# Reshaping a minibinder against ferrous iron transport protein A

The starting design is a 90-residue minibinder that meets its target, ferrous iron transport protein A from an unclassified Clostridium, with a long loop and two helices.

Target sequence: MSIVDLRPGENGYIYNIKCDDKLSKRLLALGCIEGTKVTFKASAPLGDPVIINIRGFDLAIRKKDAKNIHIKEA

Starting binder: MKKKLIKLLKEVLKDIENKEYDEELEKKFDEVIKIVEKLVGGELDEYAIIMANPEHSIFGTVFFFVIDFNPKERKEQIKELKEIIKYLEQ

Here is the predicted structure of the unmutated complex.
Amino acid sequence: MSIVDLRPGENGYIYNIKCDDKLSKRLLALGCIEGTKVTFKASAPLGDPVIINIRGFDLAIRKKDAKNIHIKEA
Amino acid sequence: MKKKLIKLLKEVLKDIENKEYDEELEKKFDEVIKIVEKLVGGELDEYAIIMANPEHSIFGTVFFFVIDFNPKERKEQIKELKEIIKYLEQ
């Protein structure tokens, strides 16, 4: 399952990141690694981007990229 | 800043509808990004935006519209921009 399968307020733990190299490096720099807790906060009003909380900060990413961030259910 | 953003996006819409991508449009995109930076209050990056206020997520939509703009998909992007402007005006 991926981040887009979560509902607002639901948590997941990062299992695998299948994004392109540049996005993957950006996520790594933000501390998004296997085992990191992620919380789905909301979608933007028009549906994209999605807002997630990681390590206490809110991050907006494209829905297409969120589909490639694979998680385990909390 | 929001009213300035709406005005600029309307100018961008008119340009996209009537002409090819040029340096004038590129300058307008650069100005859109500058306004969005102030409105988001966080850190912009072409892959991920750190948001100071999640309620301002629509400005993330504007940012990714500019970053992902592709002249070859003009019809779809005109539709998207119209929806963004409509949302901002309400």
């Amino acid at each position: 399952m991926s981040i887009v399968d979560l509902r607002p307020g639901e948590n997941g733990y990062i299992y695998n990141i299948k994004c392109d190299d540049k996005l993957s490096k950006r996520l790594l720099a933000l501390g998004c690694i296997e085992g990191t807790k992620v919380t789905f906060k909301a979608s933007a009003p028009l549906g994209d981007p999605v807002i997630i909380n990681i390590r206490g900060f809110d991050l907006a990413i494209r829905k297409k990229d969120a589909k490639n961030i694979h998680i385990k259910e909390a | 800043m929001k009213k300035k953003l709406i005005k600029l996006l309307k100018e961008v819409l008119k340009d996209i509808e009537n002409k090819e991508y040029d340096e004038e449009l590129e300058k307008k995109f650069d100005e859109v990004i500058k306004i969005v930076e102030k409105l988001v209050g966080g850190e912009l990056d072409e892959y991920a935006i750190i948001m100071a206020n999640p309620e301002h997520s629509i400005f993330g939509t504007v940012f990714f519209f500019v970053i992902d703009f592709n002249p070859k998909e003009r019809k779809e992007q005109i539709k998207e921009l119209k929806e963004i402007i409509k949302y901002l005006e309400q």

All structures and binding effects here are computed, and only experiments could confirm them.

Early in the binder's loop, Glu43 and Asp45 form salt bridges with Arg26 on a target helix. Further along, Ile49 and Met51 make backbone hydrogen bonds with a target strand at Ala60 and Asp58. The binder's third and fourth helices cover the target loop around Pro45, Leu46 and Pro49, while binder Asp68 pairs with target Arg62.

Each trial makes swaps in the incumbent, the best design so far, and they carry forward only if predicted binding improves.

## Asp45Gln and Pro54Ala

What happens when the binder's loop gives up a charge and a proline? The variant is predicted to bind more weakly. Neutral Gln45 only grazes target Arg26, where aspartate made a salt bridge, and Ala54 loses proline's contact with target Asp58. Binder Glu46 also drops its backbone hydrogen bond to target Arg62. Any of these losses could contribute.

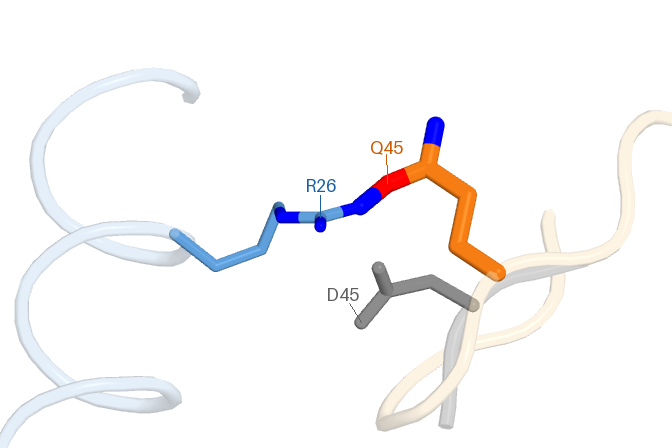
Asp45Gln beside target Arg26, with the old side chain gray, the new one orange and target residues blue. Here and below, any dashes link polar atoms that lie close in one sampled model; only those that persist from model to model count as bonds in the text.

## Glu46Leu, Met51Arg and Asp68Asn

Can the binder trade two acids and a methionine for a more positive set? It is predicted to bind far more weakly, with no reliable placement on the target. Previously, Glu46 and Asp68 both held target Arg62, and Met51 lay against the target strand. Added positive charge may suit this arginine-bearing surface poorly, but no single swap can be blamed.

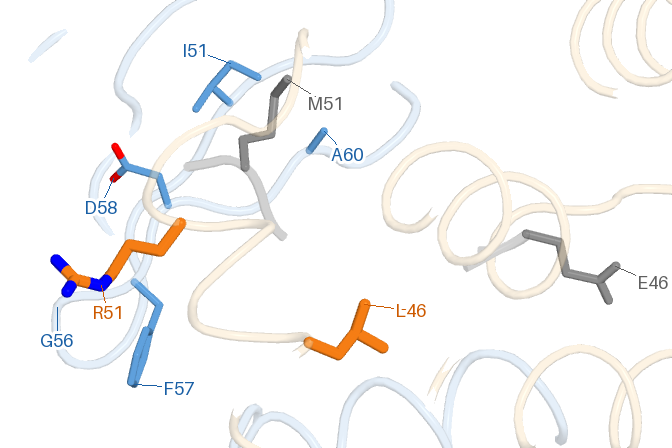
Met51Arg and Glu46Leu, with target Ile51, Phe57, Asp58 and Ala60.

## Thr61Arg and Asp68Gln

How do two longer side chains fare on the binder's third helix? Much weaker binding is predicted, and the pose becomes uncertain. Thr61 had hydrogen-bonded to the backbone of target Asp48, a spot where arginine may be too large. Glutamine at 68 also lacks the charge that paired with target Arg62.

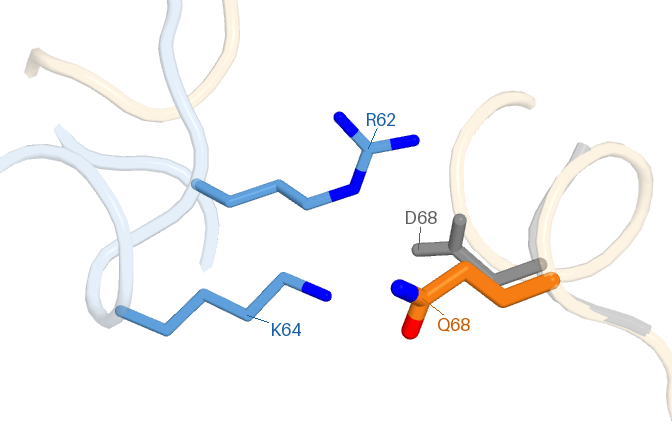
Asp68Gln laid onto the earlier pose, near target Arg62 and Lys64.

## Glu46Leu, Tyr47Gln and Ile84Leu

What about two loop swaps plus one in the binder's fourth helix? This combination is expected to bind far more weakly, and no dependable complex emerges. It alters Glu46's link to target Arg62, Tyr47's contact with target Lys22 and Leu23, and Ile84's fit against target Leu46. Their separate effects cannot be untangled.

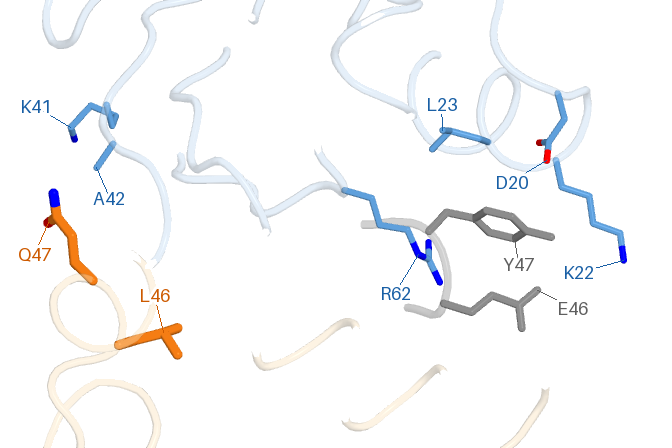
Tyr47Gln and Glu46Leu laid onto the earlier pose, with target Lys22, Leu23 and Arg62.

## Glu43Trp and Asp68Gln

Can an aromatic ring and an amide stand in for two binder acids? The prediction is weaker binding. Trp43 rests against target Arg26 and Gln68 hydrogen-bonds to target Arg62, but both salt bridges are gone, as is binder Glu46's backbone bond. Neutral contacts seem an incomplete substitute for charge pairing here.

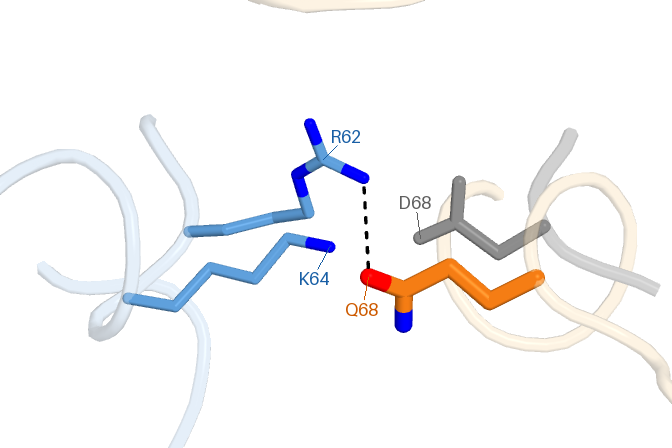
Asp68Gln beside target Arg62 and Lys64.

## Tyr47Glu and Ile50Val

What if the binder's loop gains an acid and a smaller branched residue? This variant is predicted to bind more tightly and becomes the incumbent. Glu47 keeps tyrosine's contacts with target Lys22 and Leu23 and adds Arg26, which also gains a hydrogen bond to binder Ala48's backbone. Val50 touches target Phe57 as isoleucine did. An acid plausibly suits this basic helix despite target Asp20 nearby, though the two swaps share the credit.

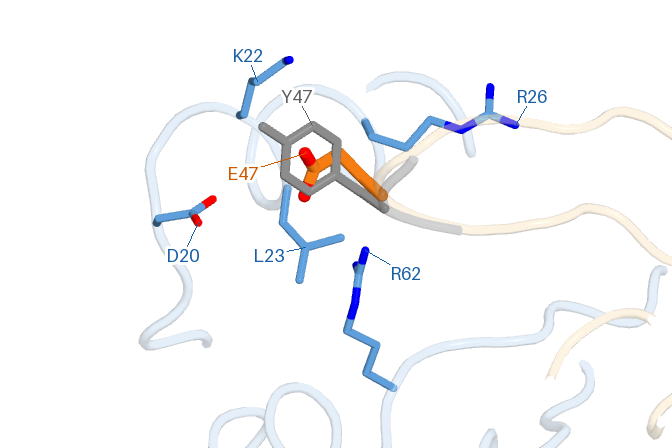
Tyr47Glu among target Asp20, Lys22, Leu23 and Arg26.

## Ile49Val and Met51Pro

How does the middle of the binder's loop take a valine and a proline? Predicted binding is far weaker. Proline has no backbone NH to donate, and the bonds to target Ala60 and Asp58 shift from binder positions 49 and 51 to 50 and 52. Val49 now meets target Leu23, Leu59 and Ile61. Meanwhile, binder Glu43 and Glu46 lose their links to the target arginines, which the new packing apparently cannot repay.

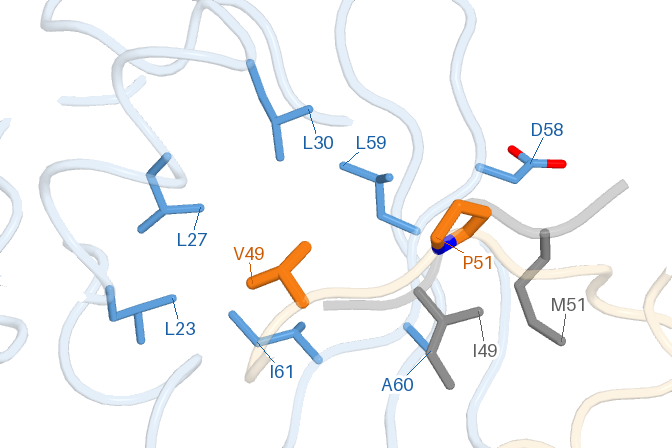
Ile49Val and Met51Pro, with the old binder laid onto the new pose near target Leu23 and Asp58 through Ile61.

## Phe64Pro and Ile84Met

Will the binder's helices accept a proline and a methionine? The design is predicted to bind much more weakly and cannot be placed with confidence. Phe64 had covered target Pro49 and Arg62, while Ile84 touched target Leu46. Proline removes a broad ring and tends to disrupt helices, making it the likelier, though unproven, cause.

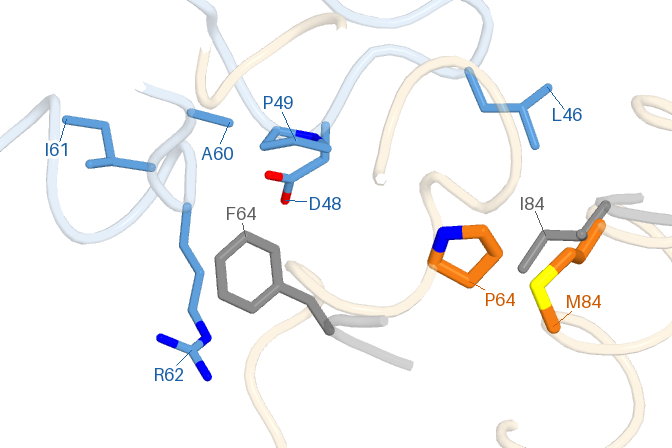
Phe64Pro and Ile84Met laid onto the earlier pose, with target Leu46, Pro49 and Arg62.

## Leu44Phe, Ala48Pro and Ala52Val

What do three bulkier residues do for the binder's loop? They are predicted to weaken binding. Positions 44 and 52 make no lasting target contact before or after. Pro48 reaches target Leu27, Leu30, Leu59 and Ile61 but loses alanine's backbone bond to Arg26. That arginine also trades two salt bridges, with binder Glu43 and Asp45, for one with Glu46, possibly a poor exchange.

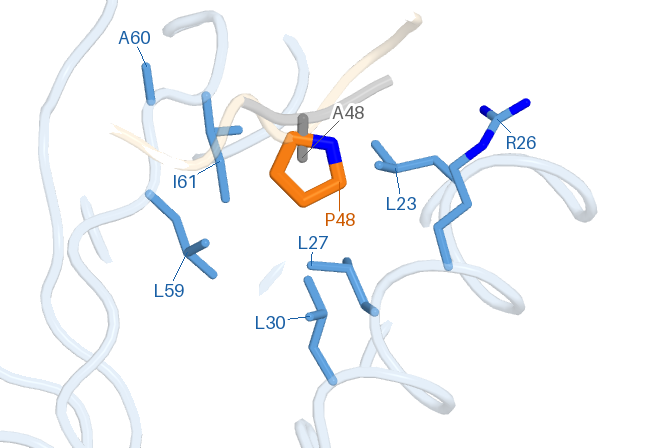
Ala48Pro with target Arg26, Leu27, Leu30, Leu59 and Ile61.

## Glu46Leu and Phe64Met

Can leucine in the binder's loop work alongside methionine in its third helix? Far weaker binding is expected, with no trustworthy pose. Both original residues engaged target Arg62, and flexible methionine may cover it less well than a flat ring. Every variant with binder Leu46 has fared this way, though always with other swaps present.

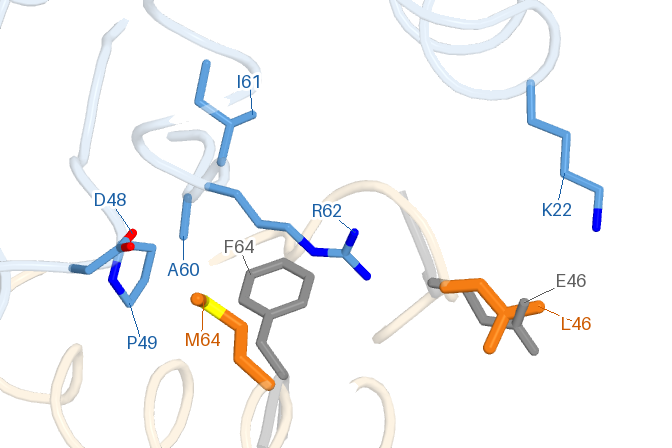
Phe64Met and Glu46Leu laid onto the earlier pose, with target Pro49, Ile61 and Arg62.

## Ile49Val, Gly60Phe and Glu83Ile

What follows from trimming one binder loop residue and adding hydrophobic bulk to both helices? The result is predicted to bind more weakly. Val49 keeps its backbone bond to target Ala60, Phe60 leans on that same alanine, and Ile83 settles against target Leu46. Binder Asp68 even gains a salt bridge to target Lys64. However, both salt bridges to target Arg26 disappear, perhaps outweighing these gains.

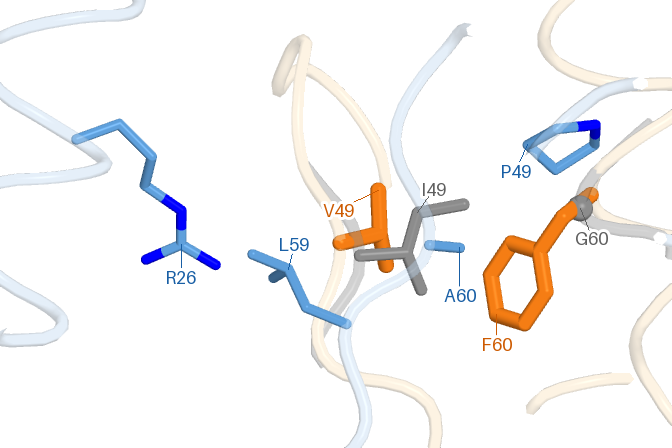
Ile49Val and Gly60Phe, with target Arg26, Pro49, Leu59 and Ala60.

## Gly60Ala

Does a single methyl group in the binder's third helix matter? Tighter binding is predicted, making this the incumbent. Glycine hardly reached target Pro49, whereas alanine sits against it, and binder Met51 and Pro54 gain contact with target Asp58. The methyl probably fills a small gap, and alanine also favors helices more than glycine does.

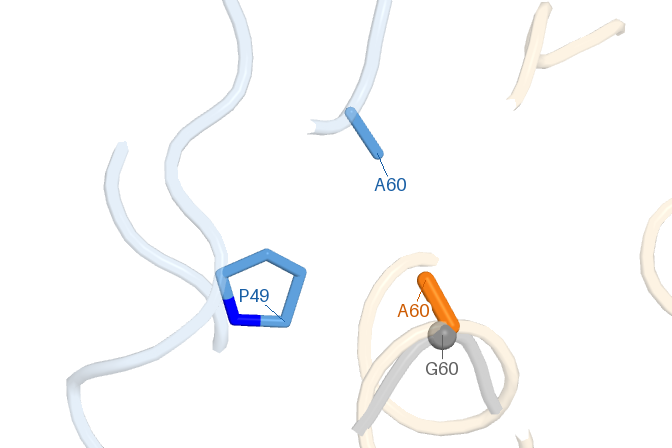
Gly60Ala beside target Pro49 and Ala60.

## Met51Pro and Pro54Ile

Suppose the binder loop's proline moves from 54 to 51, leaving isoleucine behind? Binding is predicted to weaken. Pro51 loses methionine's backbone bond to target Asp58, and Ile54 leaves that aspartate for target Lys41 and Ala42. Binder Ile49 gains target Leu23 and Leu30, but the salt bridges to target Arg26 break. Loosening both holds on Asp58 may add to the cost.

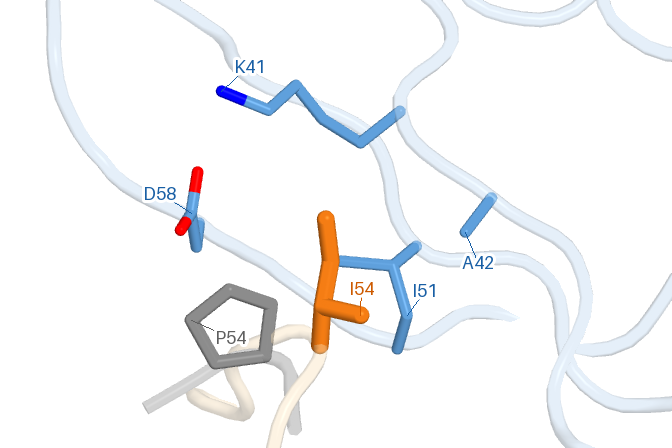
Pro54Ile with target Lys41, Ala42, Ile51 and Asp58.

## Ala48Pro

How does this binder loop proline perform alone? The variant is expected to bind more weakly. Pro48 again nestles among target Leu27, Leu30, Leu59 and Ile61, and the backbone bond to target Arg26 passes to binder Glu47. Binder Glu43 and Asp45 lose their salt bridges, suggesting that the rearranged loop costs more than the hydrophobic contact returns.

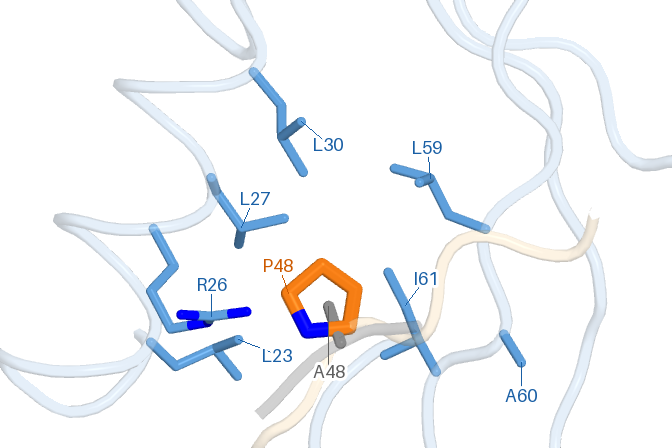
Ala48Pro near target Leu23, Arg26, Leu27, Leu30 and Leu59.

## Ala48Pro, Met51Pro and Ile67Leu

What about two added loop prolines and a conservative swap in the binder's third helix? Together they give weaker predicted binding. Pro48 moves to target Lys22 and Leu23, Pro51 only brushes the target strand, and Leu67 stays as marginal to target Arg62 as isoleucine was. Binder Ile49 gains target Leu23 and Arg26, but the lost Arg26 salt bridges and Asp58 backbone bond may count for more.

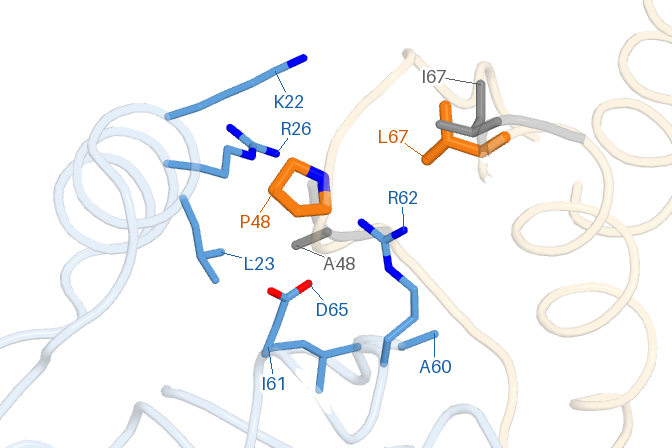
Ala48Pro and Ile67Leu, with target Lys22, Leu23, Arg26 and Arg62.

## Asp45Gly, Met51Pro and Ala52Val

How does the binder's loop respond to glycine, proline and valine together? It is predicted to bind more tightly, and this design becomes the incumbent. Val52 takes over Met51's backbone bond to target Asp58 and its contact with target Ala60, while Pro51 makes only glancing contact. Binder Ala48 and Ile49 gain target Leu23, and Ile49 reaches Leu30.

Gly45 lets go of target Arg26, and binder Glu43 and Glu46 lose their arginine links, although Glu47 is no longer close to the like charge of target Asp20. Strand-favoring valine and flexible glycine may help the loop settle into the shifted pairing, but no trial isolates either.

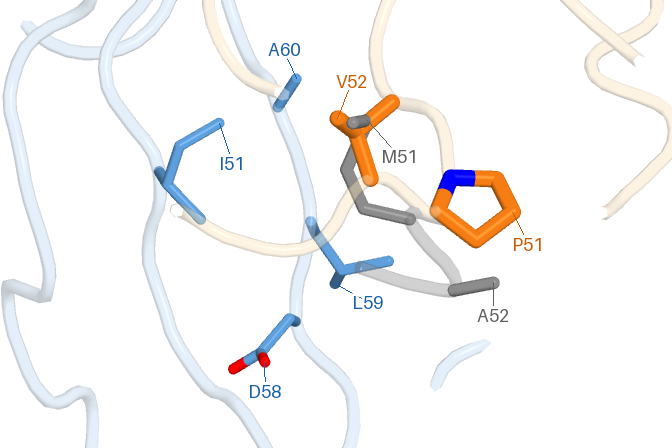
Met51Pro and Ala52Val along target Asp58, Leu59 and Ala60.

## Val52Leu, Ser57Asp and Glu83Asp

Can the binder take a longer loop residue and an aspartate in each contacting helix? It is predicted to bind far more weakly. Leu52 keeps valine's contacts, Asp57 adds target Pro45 to serine's Ala44 and Ile51, and Asp83 moves against target Leu46. The contacts alone do not explain the drop, though pressing charges against nonpolar residues could be costly.

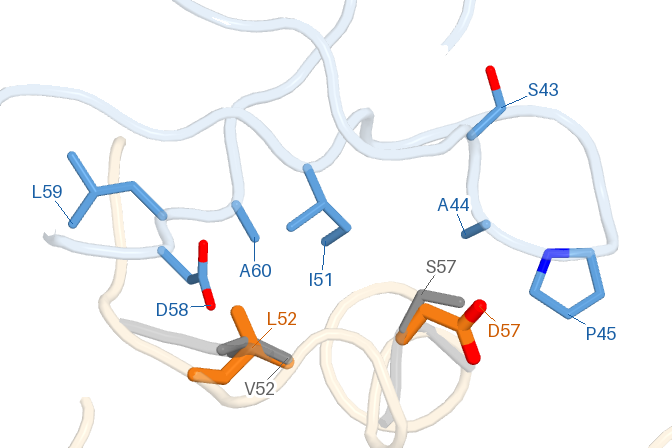
Ser57Asp and Val52Leu, with target Ala44, Pro45, Ile51, Asp58 and Ala60.

## What this target wants

The best design carries Asp45Gly, Tyr47Glu, Ile50Val, Met51Pro, Ala52Val and Gly60Ala. It has a confidently modelled interface and is predicted to bind far more tightly than the start.

Final binder: MKKKLIKLLKEVLKDIENKEYDEELEKKFDEVIKIVEKLVGGELGEEAIVPVNPEHSIFATVFFFVIDFNPKERKEQIKELKEIIKYLEQ

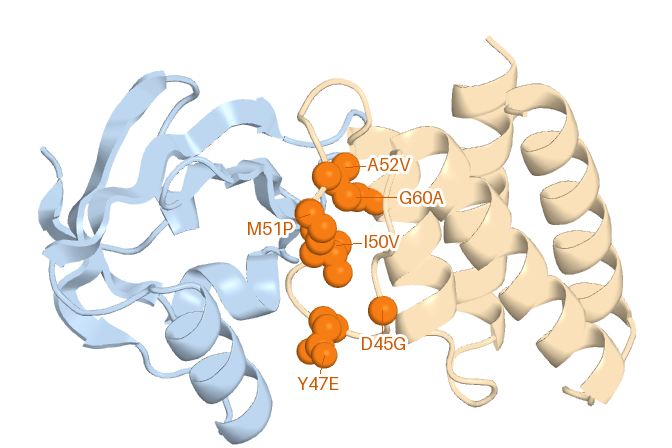
The final complex, with the target pale blue, the binder pale orange and side chains that differ from the start as orange spheres.

The predictions favor a binder loop that pairs with the target strand, Val50 bonding to Ala60 and Val52 to Asp58, with Pro54 alongside. A full-sized hydrophobic residue at binder position 49 fills the patch formed by target Leu23, Leu27, Leu30, Leu59 and Ile61.

On the binder's helices, they favor small residues at 57 and 60, Thr61 for the backbone of target Asp48, aromatic Phe64 over target Pro49 and Arg62, and acidic Asp68 for that arginine. Binder Ile58, Ile84 and Tyr87 supply nonpolar cover for target Pro45 and Leu46.

They disfavor proline at binder position 48 and, less certainly because the swaps came in groups, leucine at 46, valine at 49, replacement of Phe64 or Asp68, and aspartate against the target's nonpolar loop. Proline at 51 and the loss of the salt bridges to target Arg26 are best avoided unless the loop is reshaped to match, as it appears to be with Gly45 and Val52.